Scientist: A tryptophan near the C-terminus stands out in this site on the target, an ATP-grasp domain-containing protein from Serratia. The binder is an antibody Fv, numbered sequentially along each chain.

The target sequence is: MNEKLGIPLKVWNGIEFGSYIEIAQEVQSKSDDTKRWIALYALQKMTEEMKNSVHSYDFIKKSKDFMYCVVDFEIPIRIIEFNDGFDVGDAVNLKYFTADTEDELVSIFKKEGINPELFVPPWRCDYPT

The starting design is: VH: QVQLVQSGAEVKKPGASVKVSCKASGYIIFFLYTEWVRQAPRQGLEWMGEISLGDGTTRLNQKFKDRVTMTRDTSTSTVYMELSSLRSEDTAVYYCARGQYPHLIRYWGQGTLVTVSS VL: DIVMTQTPLSLSVTPGQPASISCRSSQSVEDIFGYILLYWYLHKPGQPPQLLIYEADFRDSGVPDRFSGSGSGTDFTLKISRVEAEDVGVYYCMQGVQYPRTFGGGTKVEIK

Modelled complex:
């Protein structure tokens, strides 16, 4: 465990060494007709080109001056089942939070009821990218 | 889902070059790598190299490094692999595939048959 | 280069019977973060390769639970608990820990 953040050390080391820029967890959805994910983006690991790309999500562009972004969103199961592809752009009920320090991240986890022990690399939870 | 669509089959003479395109959809290309893998008739899979779509950094199999060029066009979400100085041994199906760190290759293009014959 | 050695080269299996495929690497396939970068692919005739197992023992989404991976160190195994007609093809292991990426030589699985 990362003692301050509560994230599994193996997972957090990947962020710190730049092996990936986001980690995620699939969580209980608010309704029966959606799937829900929570993700943490290490924005300081992204280049300015990445942050400003026309292909970047709106929450990335609006968070670009911060060190971290936590996003919580749902995707309707009908989109997952019937579309040839989906990503975070198909999300509903999207909300995001920005942070510059690990202490601020801990505050977000606490306020939003996020269990940091459940974070995994994106491919371990089928995170839509 | 992520979809990778490759350019069509090619027939080339020895000594020529071939350029295969791989267009991706449904994702932000800056966080992903595109892998290139080939399979010659009656042989196994052979990794040729990869390119980061975010910054264009490449890793090439030493076997091909003098003959392979990989480039990207971020505006069209397209990756290109060019193999030069073709030999009959280069006859193969060439696949592009989505690579993720730690090099999880999950999605594959349909393959491009390149035939090198005199 | 890390050499990936698969055995057997081919299997002829009665439908409904188990199959087991071995993959041995010439050195460790664990990365500096402790992830085991060992992958199994199925290459069916007329189709691109399909990912079955990632990180030695995790099934990819949509892969039937009759497929399982195991192993540690340099010795890895793919098992199919009951082979079905749709499982015919060539199975490959791959390591992702070092460049160049290397595949095993393949194991052809056929139905008797």
């Amino acid at each position: 465990m990362n003692e301050k953040l509560g994230i599994p050390l193996k997972v957090w080391n990947g962020i710190e060494f730049g092996s990936y820029i986001e980690i995620a967890q699939e969580v209980q959805s608010k309704s029966d007709d959606t799937k829900r994910w929570i993700a943490l983006y290490a924005l300081q690991k992204m280049t300015e080109e990445m942050k400003n790309s026309v292909h970047s999500y709106d929450f990335i562009k609006k968070s670009k001056d911060f060190m971290y972004c936590v996003v919580d969103f749902e995707i309707p199961i009908r989109i997952i089942e019937f579309n040839d592809g989906f990503d975070v752009g198909d999300a509903v009920n999207l909300k995001y939070f920005t942070a510059d320090t690990e202490d601020e991240l801990v505050s977000i986890f606490k306020k939003e009821g996020i269990n940091p022990e459940l974070f995994v690399p994106p491919w371990r939870c089928d995170y839509p990218t | 889902q992520v979809q990778l669509v490759q350019s069509g089959a090619e027939v080339k003479k020895p000594g020529a070059s071939v350029k295969v395109s791989c267009k991706a959809s449904g994702y932000i290309i800056f966080f992903l790598y595109t892998e290139w893998v080939r399979q010659a008739p009656r042989q196994g899979l052979e990794w040729m190299g990869e390119i980061s779509l975010g910054d264009g950094t490449t890793r090439l199999n030493q076997k091909f490094k003098d003959r392979v060029t990989m480039t990207r066009d971020t505006s069209t979400s397209t990756v290109y692999m060019e193999l030069s100085s073709l030999r009959s041994e280069d006859t193969a199906v060439y696949y592009c595939a989505r690579g993720q760190y730690p090099h999880l290759i999950r999605y594959w293009g349909q393959g491009t048959l390149v035939t090198v014959s005199s | 280069d890390i050499v990936m050695t698969q055995t057997p080269l081919s299997l002829s299996v009665t439908p409904g019977q188990p199959a087991s495929i071995s993959c041995r690497s010439s050195q460790s396939v664990e990365d500096i973060f402790g992830y085991i970068l060992l992958y199994w692919y199925l290459h069916k005739p007329g189709q691109p390769p399909q990912l079955l197992i990632y990180e030695a023992d995790f099934r990819d989404s949509g892969v039937p639970d009759r497929f399982s991976g195991s192993g540690s160190g340099t010795d890895f195994t793919l098992k199919i608990s009951r082979v079905e007609a749709e499982d015919v093809g060539v199975y490959y292991c791959m390591q992702g820990v070092q460049y160049p990426r290397t595949f095993g030589g393949g194991t052809k699985v056929e139905i008797k």

Colleague: Every structure and binding outcome here is a computed prediction, and none is measured. Each step is compared with the working design, the best so far.

Scientist: What happens with heavy-chain Tyr27→His + Ile28→Asn + Arg98→Tyr, in CDR-H1 and CDR-H3?

Colleague: The starting design has no reliable placement on the target, so its contacts are unknown. By the model, the variant is about as likely to bind, and the swaps are dropped. Heavy-chain His27 rests against target Asp87 and heavy-chain Asn28 against target Tyr57, each with a hydrogen bond, while heavy-chain Tyr98 finds no lasting partner. Plausible hydrogen bonds need not bring a net gain.

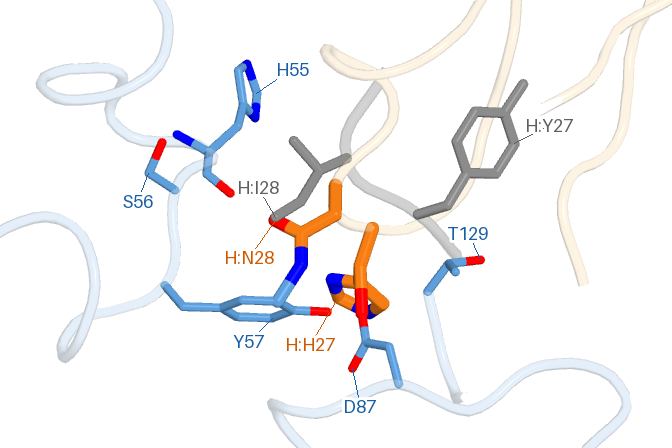
Heavy-chain Tyr27→His + Ile28→Asn, with old side chains gray, new ones orange, and target residues including Tyr57 and Asp87 blue. The close-ups each come from a single predicted structure, whose polar contacts are dashed; a bond that most other predictions lack is treated as absent in the text.

Scientist: And heavy-chain Ile28→Ser + Pro102→Gly + light-chain Phe58→Tyr?

Colleague: These lie in CDR-H1, CDR-H3 and CDR-L2, with no known partners. The predicted chance of binding hardly moves. Adding hydroxyls and loop flexibility leaves the placement uncertain, and the working design stays.

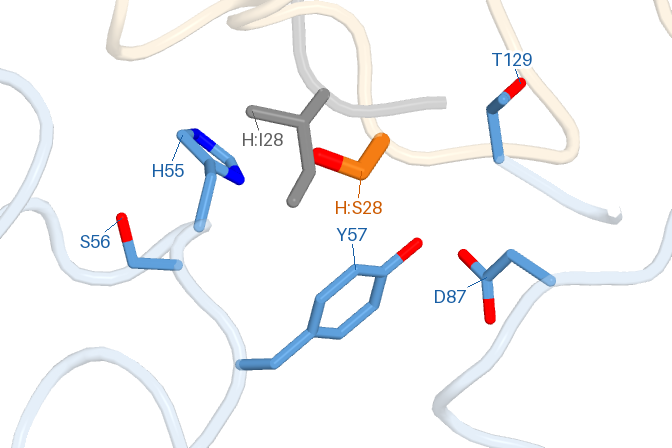
Heavy-chain Ile28→Ser, with target His55, Tyr57 and Asp87.

Scientist: What about heavy-chain Phe31→Trp + Tyr101→Phe + Pro102→Trp?

Colleague: What these CDR-H1 and CDR-H3 residues originally touch is unclear. The model finds the variant less likely to bind. Two tryptophans add considerable bulk, but without a dependable structure, crowding is only a guess.

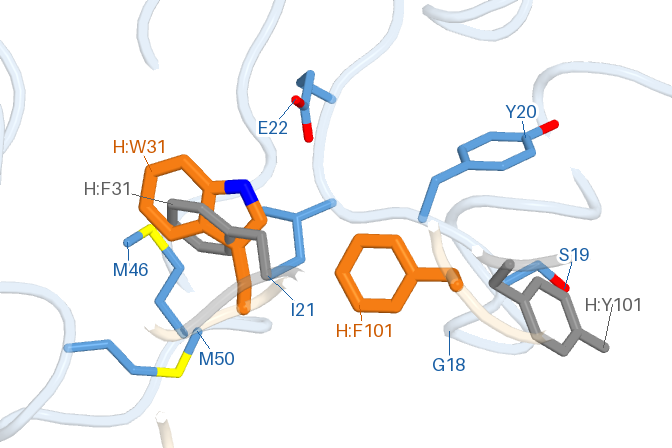
Heavy-chain Phe31→Trp + Tyr101→Phe, with target Tyr20, Ile21, Glu22, Met46 and Met50.

Scientist: How does light-chain Phe33→Tyr + Tyr35→Arg + Glu55→Leu fare?

Colleague: The first two sit in CDR-L1 and the third in CDR-L2, their partners unresolved. Binding becomes less likely in the prediction. The swaps make the loops more positive, though no trustworthy contacts tie the loss to charge.

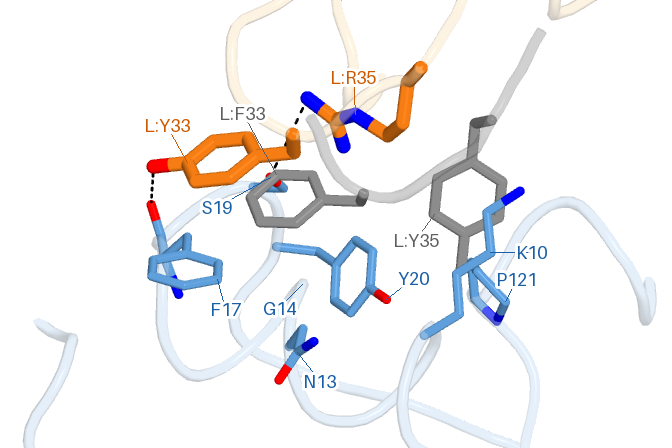
Light-chain Phe33→Tyr + Tyr35→Arg, with target Lys10, Phe17 and Tyr20.

Scientist: What does light-chain Phe58→Tyr do alone?

Colleague: The phenylalanine has no assigned contact. With tyrosine, the design is about equally likely to bind, by the model. One added hydroxyl does not settle the placement, and it is not kept.

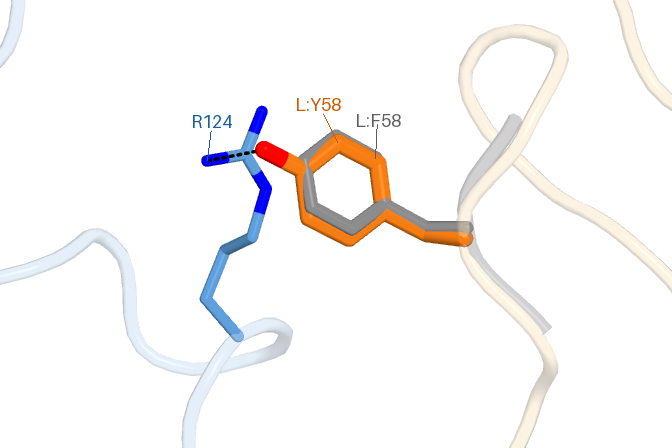
Light-chain Phe58→Tyr, with target Arg124.

Scientist: And heavy-chain Tyr101→Met?

Colleague: This CDR-H3 tyrosine's neighbours are uncertain at the start. Methionine makes binding less likely, according to the model. No contacts explain it, but a lone swap suggests that the ring or its hydroxyl offers something a flexible side chain lacks.

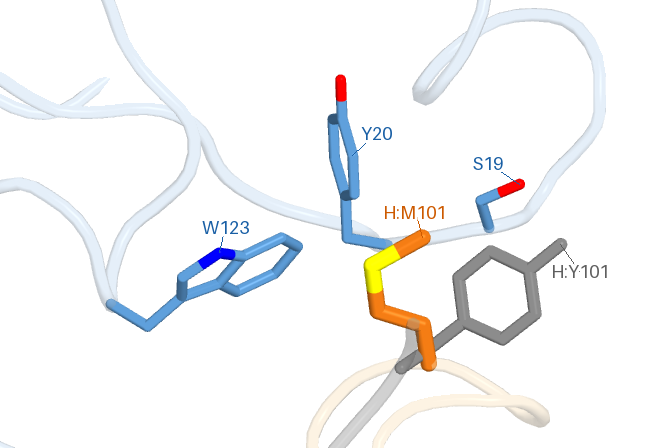
Heavy-chain Tyr101→Met, with target Ser19, Tyr20 and Trp123.

Scientist: What comes of heavy-chain Phe31→Val + Arg98→Lys + light-chain Glu55→Tyr?

Colleague: Again, the old contacts are unknown. This variant is predicted to be less likely to bind. It shrinks a hydrophobic residue, reshapes a basic one and removes an acid, and its uncertain structure cannot separate those effects.

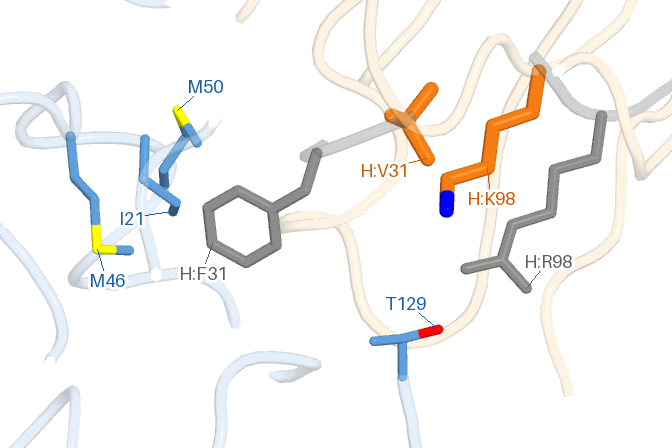
Heavy-chain Phe31→Val + Arg98→Lys, with target Ile21, Met46, Met50 and Thr129.

Scientist: How about heavy-chain Ile28→Leu + light-chain Gly34→Ala + Ser61→Phe?

Colleague: None has established partners in the working design. The modelled likelihood of binding stays about level, so the swaps are left behind. Heavy-chain Leu28 grazes target His55, Ser56 and Thr129. The backbone of light-chain Ala34 hydrogen-bonds to target Lys10, and light-chain Phe61, in CDR-L2, lies against target Cys125 and Asp126. Why these contacts bring no gain is unclear.

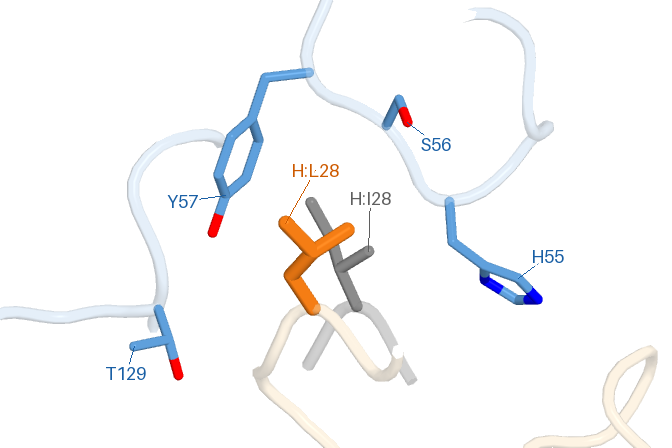
Heavy-chain Ile28→Leu, with target His55, Ser56, Tyr57 and Thr129.

Scientist: What follows from light-chain Phe33→Arg + Tyr35→Pro + Tyr54→Phe?

Colleague: This step alters CDR-L1 and a framework tyrosine, all without defined contacts. By the model, it is less likely to bind. Proline might distort the loop, but no reliable complex supports blaming one swap.

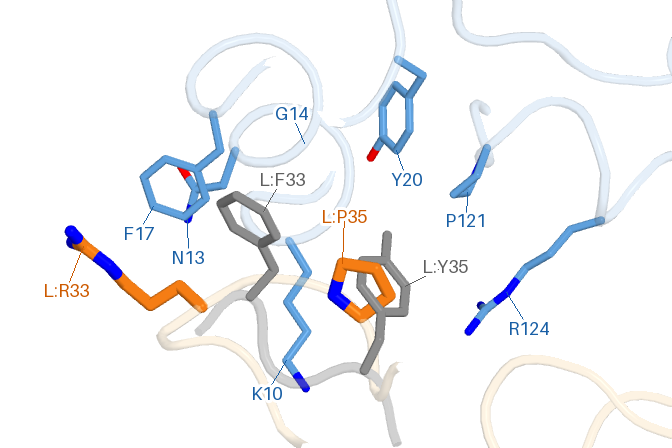
Light-chain Phe33→Arg + Tyr35→Pro, with target Lys10, Phe17, Tyr20 and Pro121.

Scientist: And heavy-chain Gly54→Glu, in CDR-H2?

Colleague: The glycine has no known partner. Predicted binding is roughly as likely as before. The placement remains unresolved, with no sign that an acid helps here, so glycine stays.

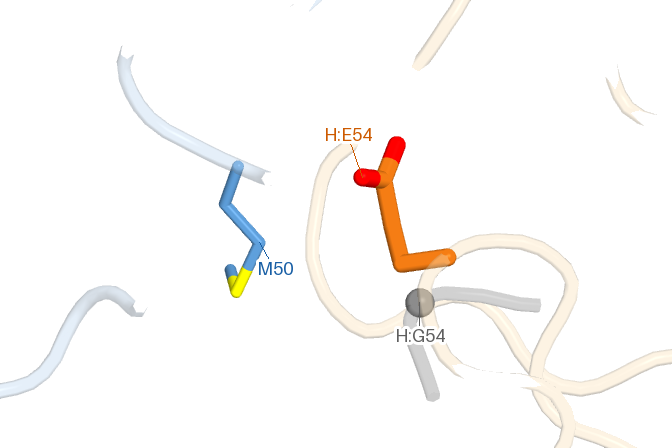
Heavy-chain Gly54→Glu, with target Met50.

Scientist: What about light-chain Glu55→Thr?

Colleague: The glutamate's starting contacts cannot be read. The design comes out less likely to bind in the model. Threonine's contacts are unreadable too, but it is shorter and neutral, so reach or charge may matter.

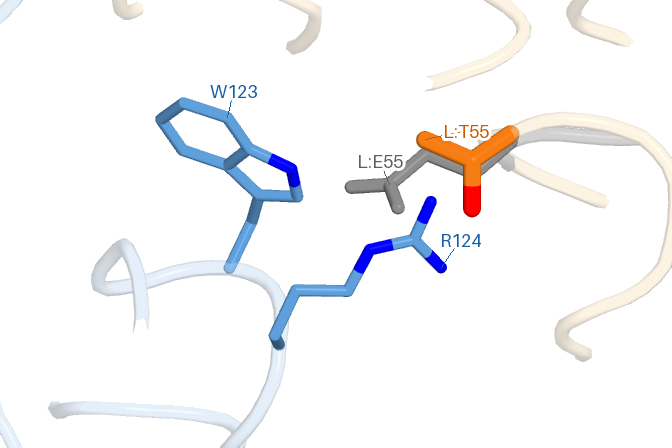
Light-chain Glu55→Thr, with target Trp123 and Arg124 and the old binder laid onto the new pose.

Scientist: And light-chain Glu55→Tyr by itself?

Colleague: Replacing that same unplaced glutamate again makes binding less likely, by the model. No firm structure emerges, but small and large neutral replacements both lose, which points to the negative charge. Its removal may also contribute to the earlier combined losses involving this position.

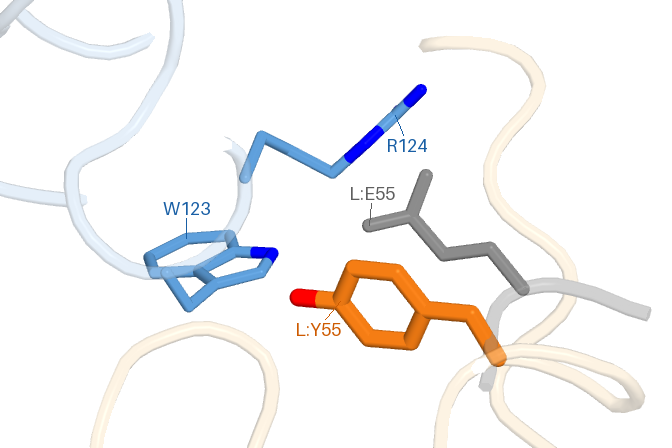
Light-chain Glu55→Tyr, with target Trp123 and Arg124.

Scientist: How does heavy-chain Phe30→His + Leu104→Glu + light-chain Gly34→His turn out?

Colleague: These span CDR-H1, CDR-H3 and CDR-L1, with their original partners undetermined. The prediction is a design less likely to bind. Making two hydrophobic residues polar could be costly, though there are no dependable contacts to confirm it.

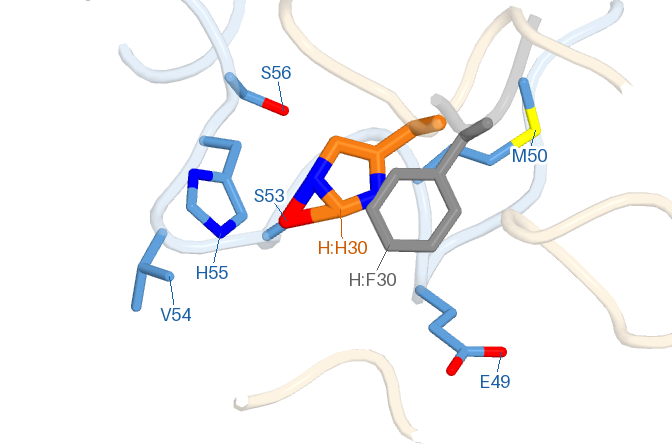
Heavy-chain Phe30→His, with target Glu49, Met50, His55 and Ser56.

Scientist: What happens with light-chain Phe33→Leu?

Colleague: The CDR-L1 phenylalanine has no settled contacts. With leucine, the antibody is more likely to bind, by the model, and this becomes the working design. It now has a defined placement, with light-chain Leu33 nestled against target Asn13, Gly14 and Phe17. A smaller hydrophobic side chain probably fits this helical surface better than a ring. That agrees with the losses involving tyrosine and arginine here, although both come with other swaps.

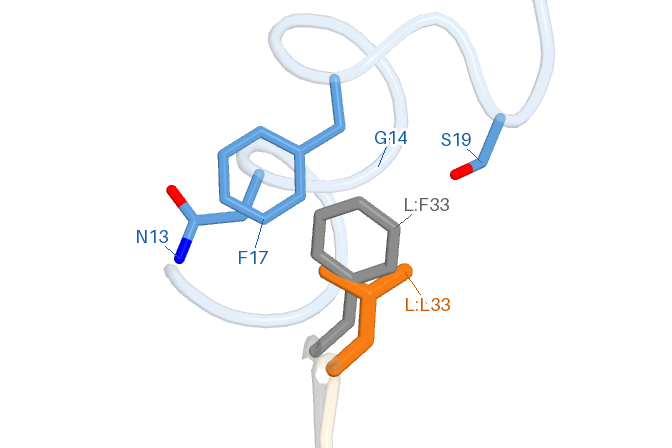
Light-chain Phe33→Leu, with target Asn13, Gly14 and Phe17.

Scientist: What about heavy-chain Tyr27→Phe + Arg98→Ser + Tyr101→Leu?

Colleague: Heavy-chain Tyr27 brushes target Phe86, Asp87 and Thr129, and heavy-chain Arg98 just reaches that threonine. Heavy-chain Tyr101 lies against target Ser19, Tyr20 and Trp123. The model makes this variant less likely to bind, so it is dropped. Heavy-chain Phe27 keeps the faint contacts, Ser98 holds none, and Leu101 retains target Tyr20 and Trp123 but loses Ser19. Losing heavy-chain Tyr101 is a plausible cause, since methionine alone also hurts there, but this step does not isolate it.

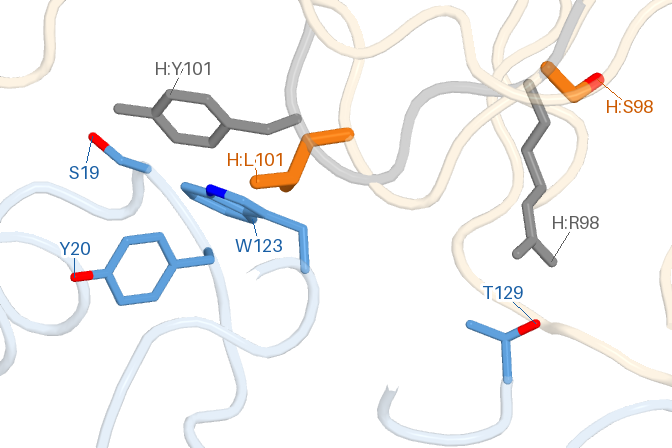
Heavy-chain Arg98→Ser + Tyr101→Leu, with target Ser19, Tyr20, Trp123 and Thr129.

Scientist: And heavy-chain Ile28→Asn + Ile29→Leu + Pro102→Thr?

Colleague: Heavy-chain Ile28 skims target His55 and Thr129, while the other two have no consistent contact. Binding is more likely in the prediction, and all three swaps join the working design. Heavy-chain Asn28, Leu29 and Thr102 now meet target Tyr57, His55 and Trp123, respectively, and heavy-chain Tyr101 gains contact with target Glu22. Both loops seem to sit more snugly. No swap earns the credit alone, and the same asparagine appears in an earlier combination that brings no gain.

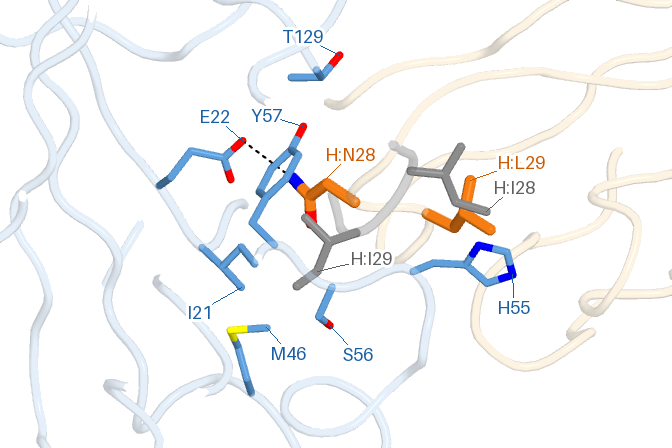
Heavy-chain Ile28→Asn + Ile29→Leu, with target His55, Ser56, Tyr57 and Thr129.

Scientist: What comes of heavy-chain Gly54→Phe + light-chain Tyr35→Phe + Phe58→Tyr?

Colleague: The glycine has no stable partner. Light-chain Tyr35 touches target Lys10, Pro121 and Trp123 and hydrogen-bonds to target Tyr20, while light-chain Phe58 leans on target Arg124. By the model, the variant is more likely to bind, and all three swaps are kept.

Heavy-chain Phe54 now covers target Glu49 and Met50. Light-chain Phe35 gives up the hydrogen bond and sits against target Lys10, Tyr20 and Pro121, while light-chain Tyr58 adds a hydrogen bond to target Arg124. Elsewhere, heavy-chain Arg106 gains a salt bridge with target Asp126, and light-chain Leu33 loses touch with target Gly14. Burying the methionine and adding polar links may both help. The credit is uncertain, especially as light-chain Phe58→Tyr alone makes little difference to the starting design.

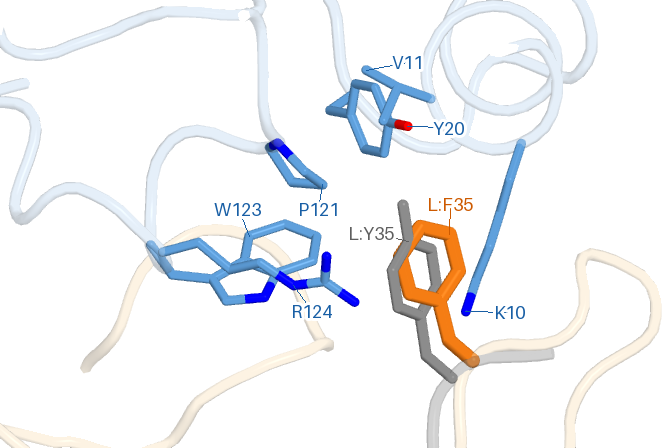
Light-chain Tyr35→Phe, with target Lys10, Tyr20, Pro121 and Trp123.

Scientist: Which design comes out best overall?

Colleague: The one carrying heavy-chain Ile28→Asn + Ile29→Leu + Gly54→Phe + Pro102→Thr and light-chain Phe33→Leu + Tyr35→Phe + Phe58→Tyr. By the model, it is far more likely to bind than the start, with moderate confidence in its interface.

Its sequence is: VH: QVQLVQSGAEVKKPGASVKVSCKASGYNLFFLYTEWVRQAPRQGLEWMGEISLFDGTTRLNQKFKDRVTMTRDTSTSTVYMELSSLRSEDTAVYYCARGQYTHLIRYWGQGTLVTVSS VL: DIVMTQTPLSLSVTPGQPASISCRSSQSVEDILGFILLYWYLHKPGQPPQLLIYEADYRDSGVPDRFSGSGSGTDFTLKISRVEAEDVGVYYCMQGVQYPRTFGGGTKVEIK

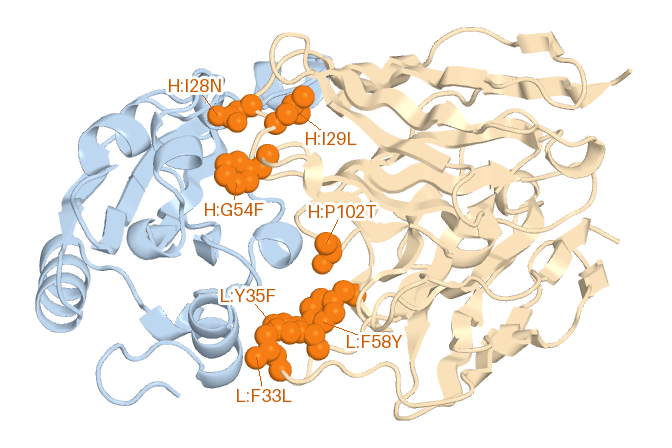
The final complex, with the target pale blue, the binder pale orange, and side chains that differ from the start as orange spheres.

Scientist: So what does this target want from a binder?

Colleague: The predictions favor surrounding target Trp123, here with heavy-chain Gln100, Tyr101, His103 and Leu104 and light-chain Tyr54. Tyrosine seems to suit heavy-chain 101 because it combines ring packing with hydrogen bonds to target Glu22 and the backbone of target Ile21. Nearby, they favor complementary charges. Light-chain Glu55 forms a salt bridge with target Arg124 and a hydrogen bond to target Trp123, while heavy-chain Arg106 pairs with target Asp126.

Around that centre, they favor compact leucine at light-chain 33 against target Phe17, and aromatic rings at heavy-chain 30, 31 and 54 over the patch formed by target Met46 and Met50. Heavy-chain Asn28, Leu29, Phe54 and Thr102 and light-chain Phe35 and Tyr58 are supported only in combination. The clearest things to avoid, by the model, are neutralizing light-chain Glu55 and trading heavy-chain Tyr101 for a nonaromatic side chain.